The target is the bacterial LPS-assembly lipoprotein LptE.

Target sequence: MERRALALALLLSACGYRFSVGEAVLPEGIEAAYVPVFENRSGEPEAGAIFAEALAHALARSGRAAGPSAPARIEGEVVSLIASPVATQSDGRGVGVYRLRARIRLRLVRDGALLCSREMEEGEDYLPSRTLLELDASRRQAVRRLASRMMDRAVGVLATGCRPPSQPPLARAG

Starting minibinder sequence: SRFSLEETAQFIADLSRQFGLPPEEIAYILMGTEGDPEAQRLRREIAARLTPEQREMYEKMTVDDVRDFLDELERRLQ

Co-folded model of the target and the binder:
Amino acid sequence: MERRALALALLLSACGYRFSVGEAVLPEGIEAAYVPVFENRSGEPEAGAIFAEALAHALARSGRAAGPSAPARIEGEVVSLIASPVATQSDGRGVGVYRLRARIRLRLVRDGALLCSREMEEGEDYLPSRTLLELDASRRQAVRRLASRMMDRAVGVLATGCRPPSQPPLARAG
Amino acid sequence: SRFSLEETAQFIADLSRQFGLPPEEIAYILMGTEGDPEAQRLRREIAARLTPEQREMYEKMTVDDVRDFLDELERRLQ
Repeated sequence: MERRALALALLLSACGYRFSVGEAVLPEGIEAAYVPVFENRSGEPEAGAIFAEALAHALARSGRAAGPSAPARIEGEVVSLIASPVATQSDGRGVGVYRLRARIRLRLVRDGALLCSREMEEGEDYLPSRTLLELDASRRQAVRRLASRMMDRAVGVLATGCRPPSQPPLARAG
Repeated sequence: SRFSLEETAQFIADLSRQFGLPPEEIAYILMGTEGDPEAQRLRREIAARLTPEQREMYEKMTVDDVRDFLDELERRLQ
């Protein structure tokens, strides 16, 4: 609302008059982008779709989602997705906590030309399920949470990483 | 735990014969060790090929049941 109350100086908007300051903008005047399924180099078979869906959802929330025929797209790759034990159970009989770490590459492409490429790396701790059936589900849920958090930041990462190379990234000007 | 040591051992032995892997390797795969992509792939393959009876056990069996089997197996081998 406040970000769409354009036109009004008062737009007035409980702090909406400076939306561009708090909102990342895709580079090169791109208003929207298509997100194909991510290329998946990880051992998690659904990771490519999970990350792509998370990014598409993040774009849609800010009005930046586009269909497959759009001139701009964000091509992603799950470079790695590795869970490591970081704590044992209180009884000492196995893993109590895993740390899931993802490395993701994002490529902003317009009309077939690569505009920039950035990498993101983040982690997520999770508790493995105790039953054999639920073990994969708990890992998959952790992947979904991690993907959502990383992809919520993806537009900002592209915005700052695709600025002209002779200057440091600017503060979040929006 | 949901299953006795004997029940768990039989489940693992059946899978061992079905997949041609040692019982201790089956147990390792079933516990879902993270950071081992081949084990994770084999785990999905095993899960996809369970008989209805095996699936009923798989749905209720816990990591602790399998670990108890491994602990007992290691105890007997020393």

Every effect described here rests on how a computer model rates a predicted interface, so structures and outcomes alike are computed, not measured.

Q: The first round replaces R to F at position 67, in the binder's fifth helix. R67 lies against the target's R93 and hydrogen-bonds to its backbone. What happens?

A: The design is predicted to bind better and becomes the current lead. F67 rests on the target's R93 and G94. The likely benefit is that two positive charges no longer sit together, while a flat ring can still lie along the arginine.

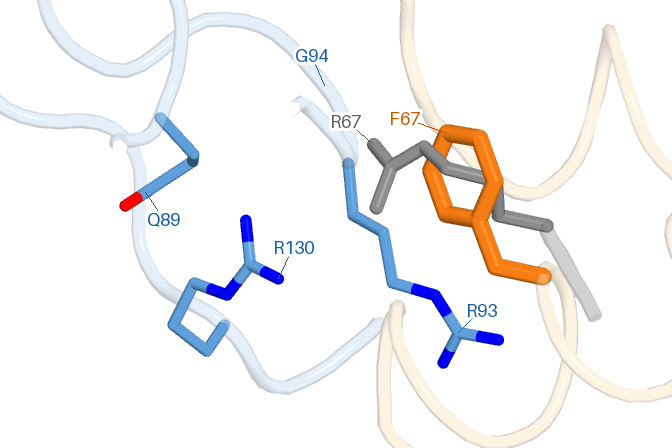
R to F at position 67 beside target Q89, R93, G94 and R130, with the old side chain gray, the new one orange and the target's residues blue. These views use one predicted model apiece and draw its polar contacts as dashes; a bond that most other predictions lack is treated as absent in the text.

Q: Next come E to L at position 59, in the fourth helix, and F to I at position 67. E59 touches target L133, and F67 covers R93 and G94. How does the pair fare?

A: Computed binding goes down, and the current lead stays. L59 still meets L133, but I67 reaches only R93, and the binder's E34 loses contact with target A83 and Y98. Isoleucine may cover this loop less well than a ring, though either replacement could be responsible.

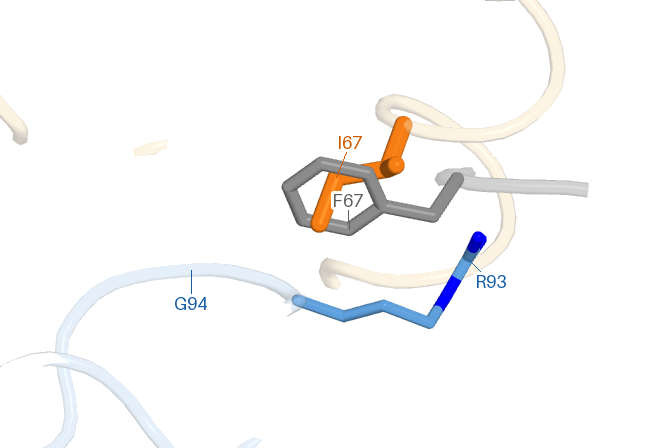
F to I at position 67, with target R93 and G94.

Q: The binder's Y58, in the fourth helix, leans on target L132 and L133. What does Y to V at position 58 do?

A: Predicted binding is weaker, so Y58 stays. V58 touches L133 and makes a backbone hydrogen bond with it, but misses L132. Valine is probably too short to span both leucines.

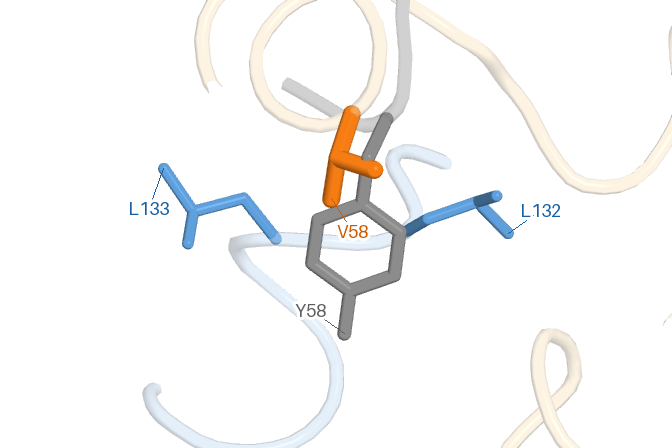
Y to V at position 58, with target L132 and L133.

Q: This round combines D to Y at position 64 with F to H at position 67, both in the fifth helix. D64 forms salt bridges with target R93 and R130 and sits near the acidic D91, while F67 lies on R93 and G94. What is the result?

A: The pair is strongly disfavored by the calculation and is dropped. The model cannot place the binder reliably. Removing a negative charge between arginines is a plausible cause, but the more polar ring at 67 may contribute.

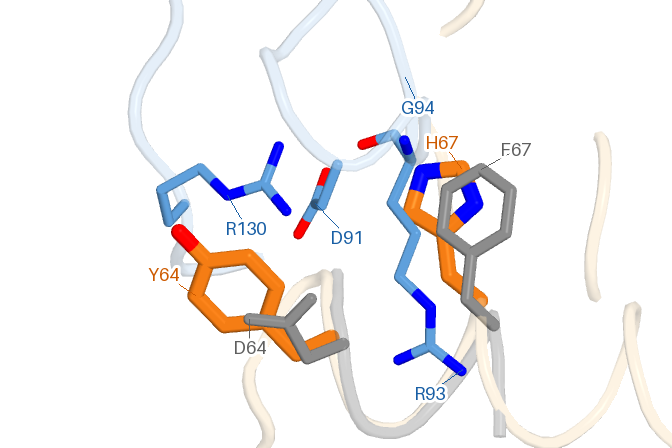
D to Y at position 64 and F to H at position 67, laid onto the earlier pose, with target D91, R93, G94 and R130.

Q: R43, in the binder's third helix, hydrogen-bonds to the backbone of target L132, touches L135 and forms a salt bridge with D136. D68, in the fifth helix, pairs with target R93. What follows from R to W at position 43 with D to E at position 68?

A: Computed binding falls sharply, with no trustworthy arrangement of the complex, and neither replacement is kept. Suspicion falls on tryptophan, which is bulky and cannot form a salt bridge, whereas glutamate keeps its charge. The two are not tested separately.

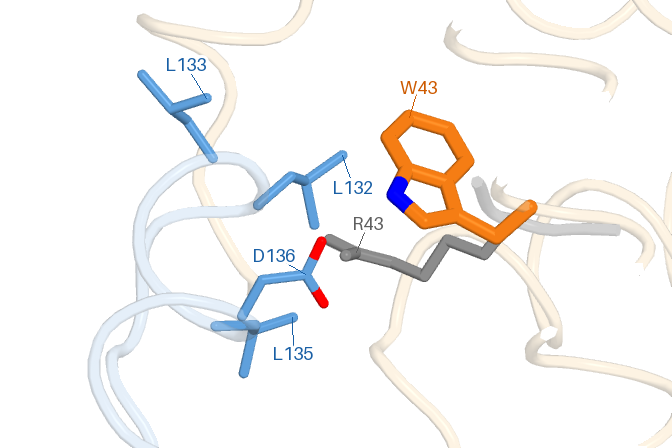
R to W at position 43, laid onto the earlier pose, with target L132, L133, L135 and D136.

Q: What about L to A at position 30 together with R to K at position 43? L30, in the second helix, presses on target L132, and R43 engages L132, L135 and D136.

A: The design is predicted to bind far worse and is set aside. Its placement on the target is uncertain. Alanine removes most of a hydrophobic side chain, and lysine keeps the charge but lacks arginine's broad hydrogen-bonding head. Either loss could matter.

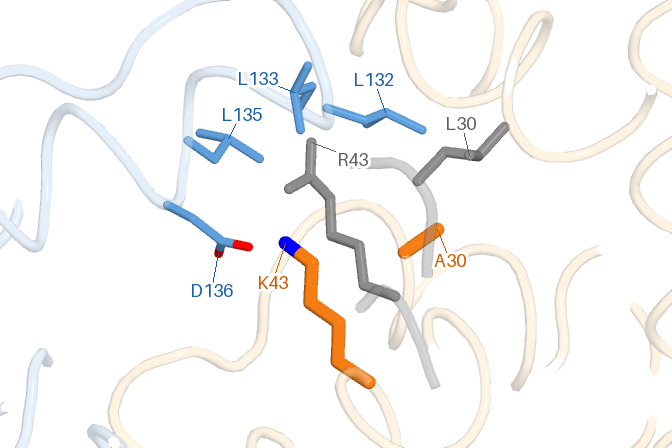
R to K at position 43 and L to A at position 30, with target L132, L133, L135 and D136.

Q: With the binder's L30 resting on target L132, what is the effect of L to R at position 30 alone?

A: The predicted effect is strongly negative, and L30 remains. No dependable pose emerges. A long, charged side chain probably suits this hydrophobic spot poorly.

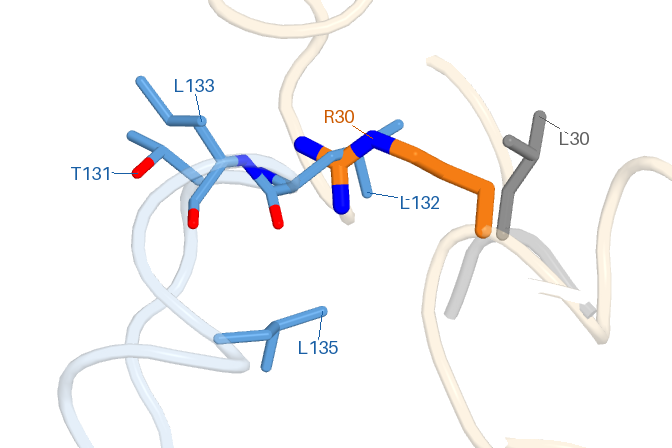
L to R at position 30, laid onto the earlier pose, with target T131, L132, L133 and L135.

Q: Now L to I at position 30 accompanies Y to W at position 58. Both original residues touch target L132, and Y58 also touches L133. How do they do?

A: Predicted binding is much weaker, and the current lead holds. The model finds no convincing way to seat the binder. Both new residues are hydrophobic, which suggests that shape matters around L132, although the branched isoleucine and the larger ring cannot be judged apart.

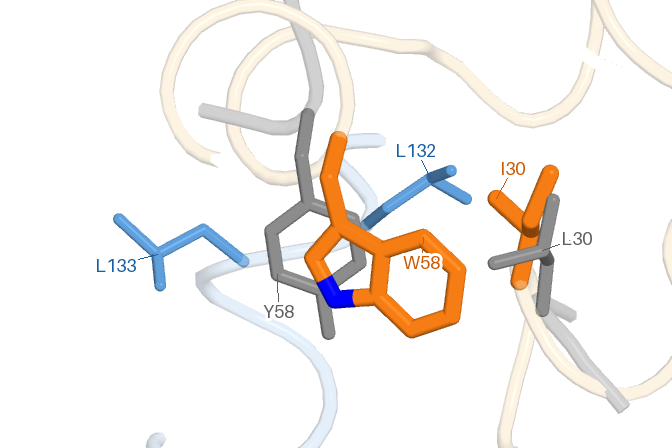
Y to W at position 58 and L to I at position 30, laid onto the earlier pose, with target L132 and L133.

Q: The binder's D68 forms a salt bridge with target R93. What comes of D to T at position 68?

A: It is disfavored by the calculation, so D68 is retained. T68 hydrogen-bonds to R93, but a neutral hydroxyl probably offers the arginine less than a negative charge does.

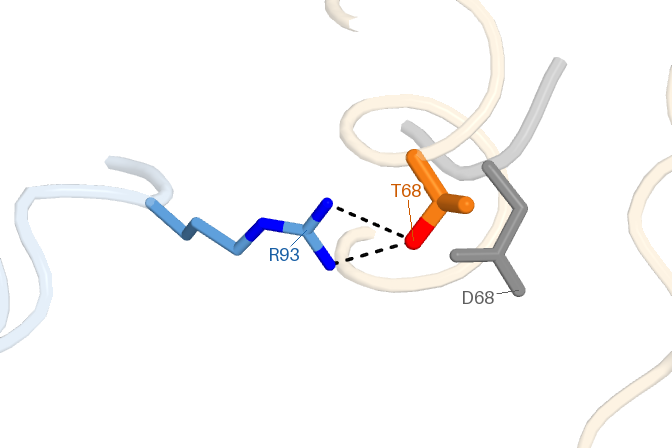
D to T at position 68, with target R93.

Q: R44, in the binder's third helix, touches target P45 and lies near the positive R139. How does R to N at position 44 turn out?

A: Computed binding goes up, giving a new current lead. N44 keeps the P45 contact and hydrogen-bonds to target E44, R139 and the backbone of G43. A neutral amide both donates and accepts hydrogen bonds, which likely suits these mixed charges. Nearby, the binder's G32 gains a backbone hydrogen bond to target Y98 and its P37 meets I82, while its E34 leaves A83 and Y98.

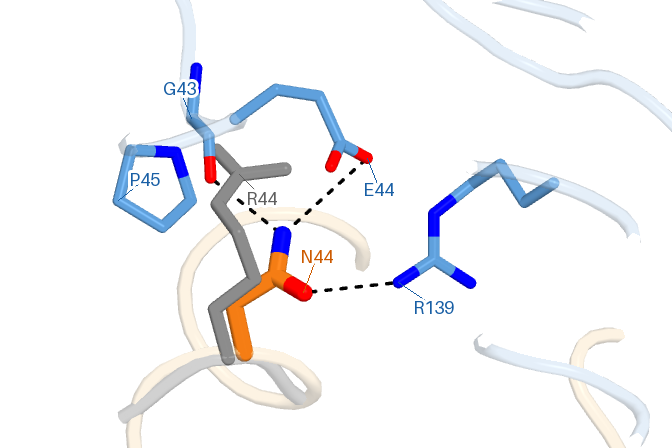
R to N at position 44, with the old binder laid onto the new pose, beside target G43, E44, P45 and R139.

Q: This round makes Q to T at position 40, in the third helix, and V to I at position 63, in the fifth. Q40 only grazes target E44, A83 and R139, and V63 shares a backbone hydrogen bond with R130. What is the outcome?

A: The predicted effect is positive, and both replacements join the current lead. T40 settles against target E44, and I63 preserves the backbone bond. A snugger fit may explain the gain, but neither can be credited alone. It comes even though the binder's D71 loses its salt bridge with R93.

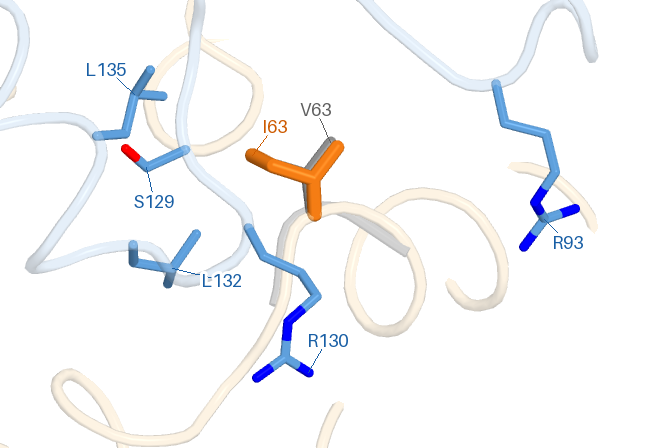
V to I at position 63, with target R93, S129, R130, L132 and L135.

Q: The binder's L30 still sits on target L132. What does L to V at position 30 bring?

A: Computed binding drops steeply, and leucine is kept. V30 also touches L132, so the contacts do little to explain a loss this large. Valine is shorter and less at home in a helix, and may fill the space or support the fold less well.

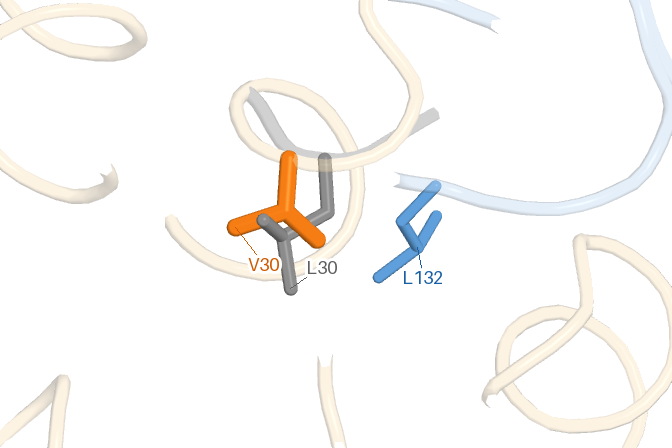
L to V at position 30, with target L132.

Q: Consider N to K at position 44 with M to S at position 61. N44 bonds to target G43, E44 and R139 and touches P45. M61, in a binder loop, holds L132 through packing and a backbone hydrogen bond. Where does this lead?

A: The variant is predicted to bind much worse and is discarded. K44 keeps P45, but loses the hydrogen bonds and brings a positive charge near target R140. That echoes the apparent drawback of arginine here. S61 retains both kinds of contact with L132, though its smaller size may share the blame.

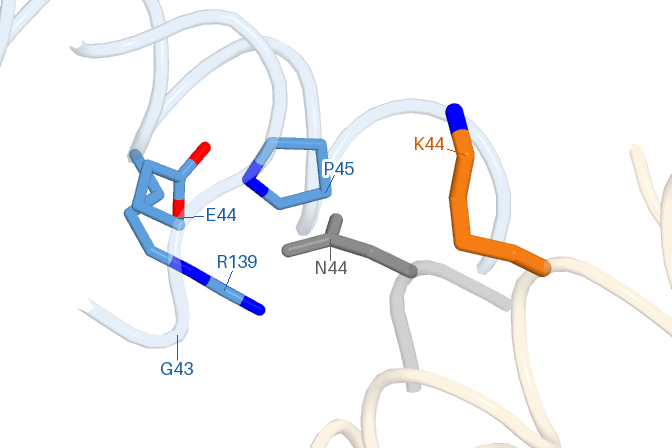
N to K at position 44, with target G43, E44, P45 and R139.

Q: V66, in the binder's fifth helix, lies against target L132. How does V to S at position 66 compare?

A: Predicted binding is far weaker, leaving the current lead unchanged. S66 makes no consistent contact with the target. A small polar side chain probably leaves a gap in the hydrophobic lining around L132.

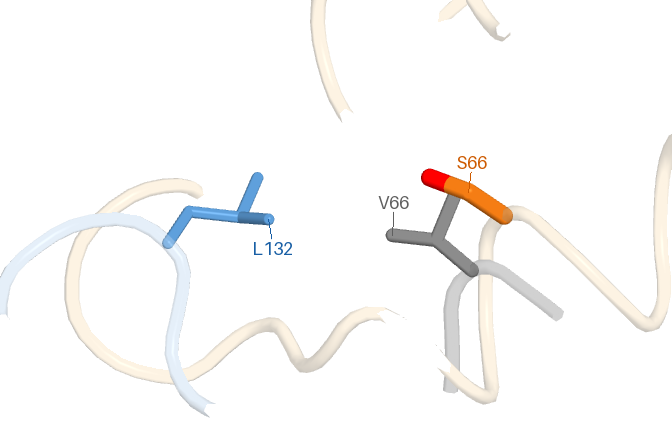
V to S at position 66, with target L132.

Q: G32, in a binder loop, makes a backbone hydrogen bond to target Y98. What happens with G to Y at position 32?

A: The replacement is favored by the calculation and is carried forward. Y32 keeps the bond and lays its ring against target A83, Y98, L135 and R139, apparently filling space that glycine leaves empty. The binder's G35 also gains a backbone hydrogen bond with A83, and its I63 reaches L135.

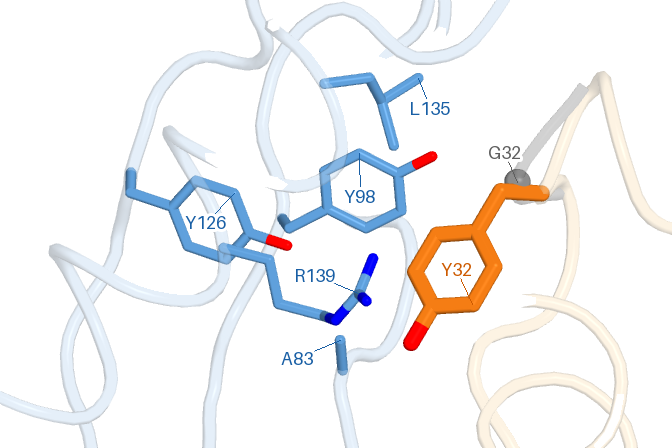
G to Y at position 32, with target A83, Y98, Y126, L135 and R139.

That round yields the best design overall, which carries Y32, T40, N44, I63 and F67. It is predicted to bind far better than the starting design, and the model is confident in its interface.

Final sequence: SRFSLEETAQFIADLSRQFGLPPEEIAYILMYTEGDPEATRLRNEIAARLTPEQREMYEKMTIDDVFDFLDELERRLQ

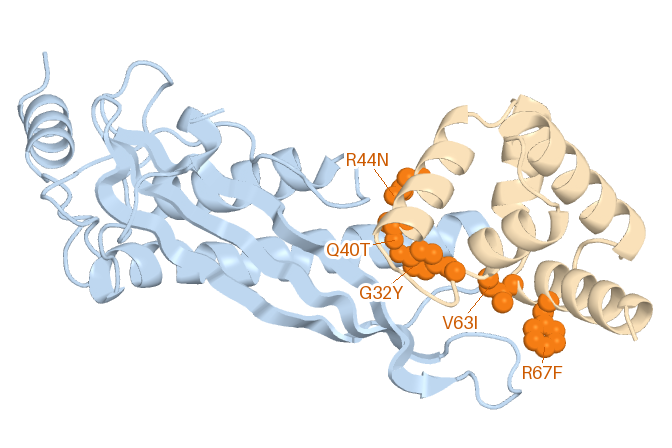
The whole final complex, with the target pale blue, the binder pale orange and the side chains that differ from the start as orange spheres.

What this target appears to want, above all, is a close hydrophobic fit around its L132. The predictions favor leucine at binder position 30, tyrosine at 58 and valine at 66, with M61 alongside. They also favor an aromatic ring at 32 against the target's A83, Y98, L135 and R139, and phenylalanine at 67 along its R93. T40 and I63 are favored as a pair.

Among polar residues, the predictions favor neutral asparagine at 44, between the target's E44 and R139, and aspartate at 68 facing its R93. The binder's R43, paired with target D136, and D64, paired with R93 and R130, look worth keeping, though each is only ever changed alongside another residue. The predictions weigh against shrinking the side chains around target L132 or making them polar, giving up the charge at 68, and placing positive residues at 44 or 67 beside the target's arginines.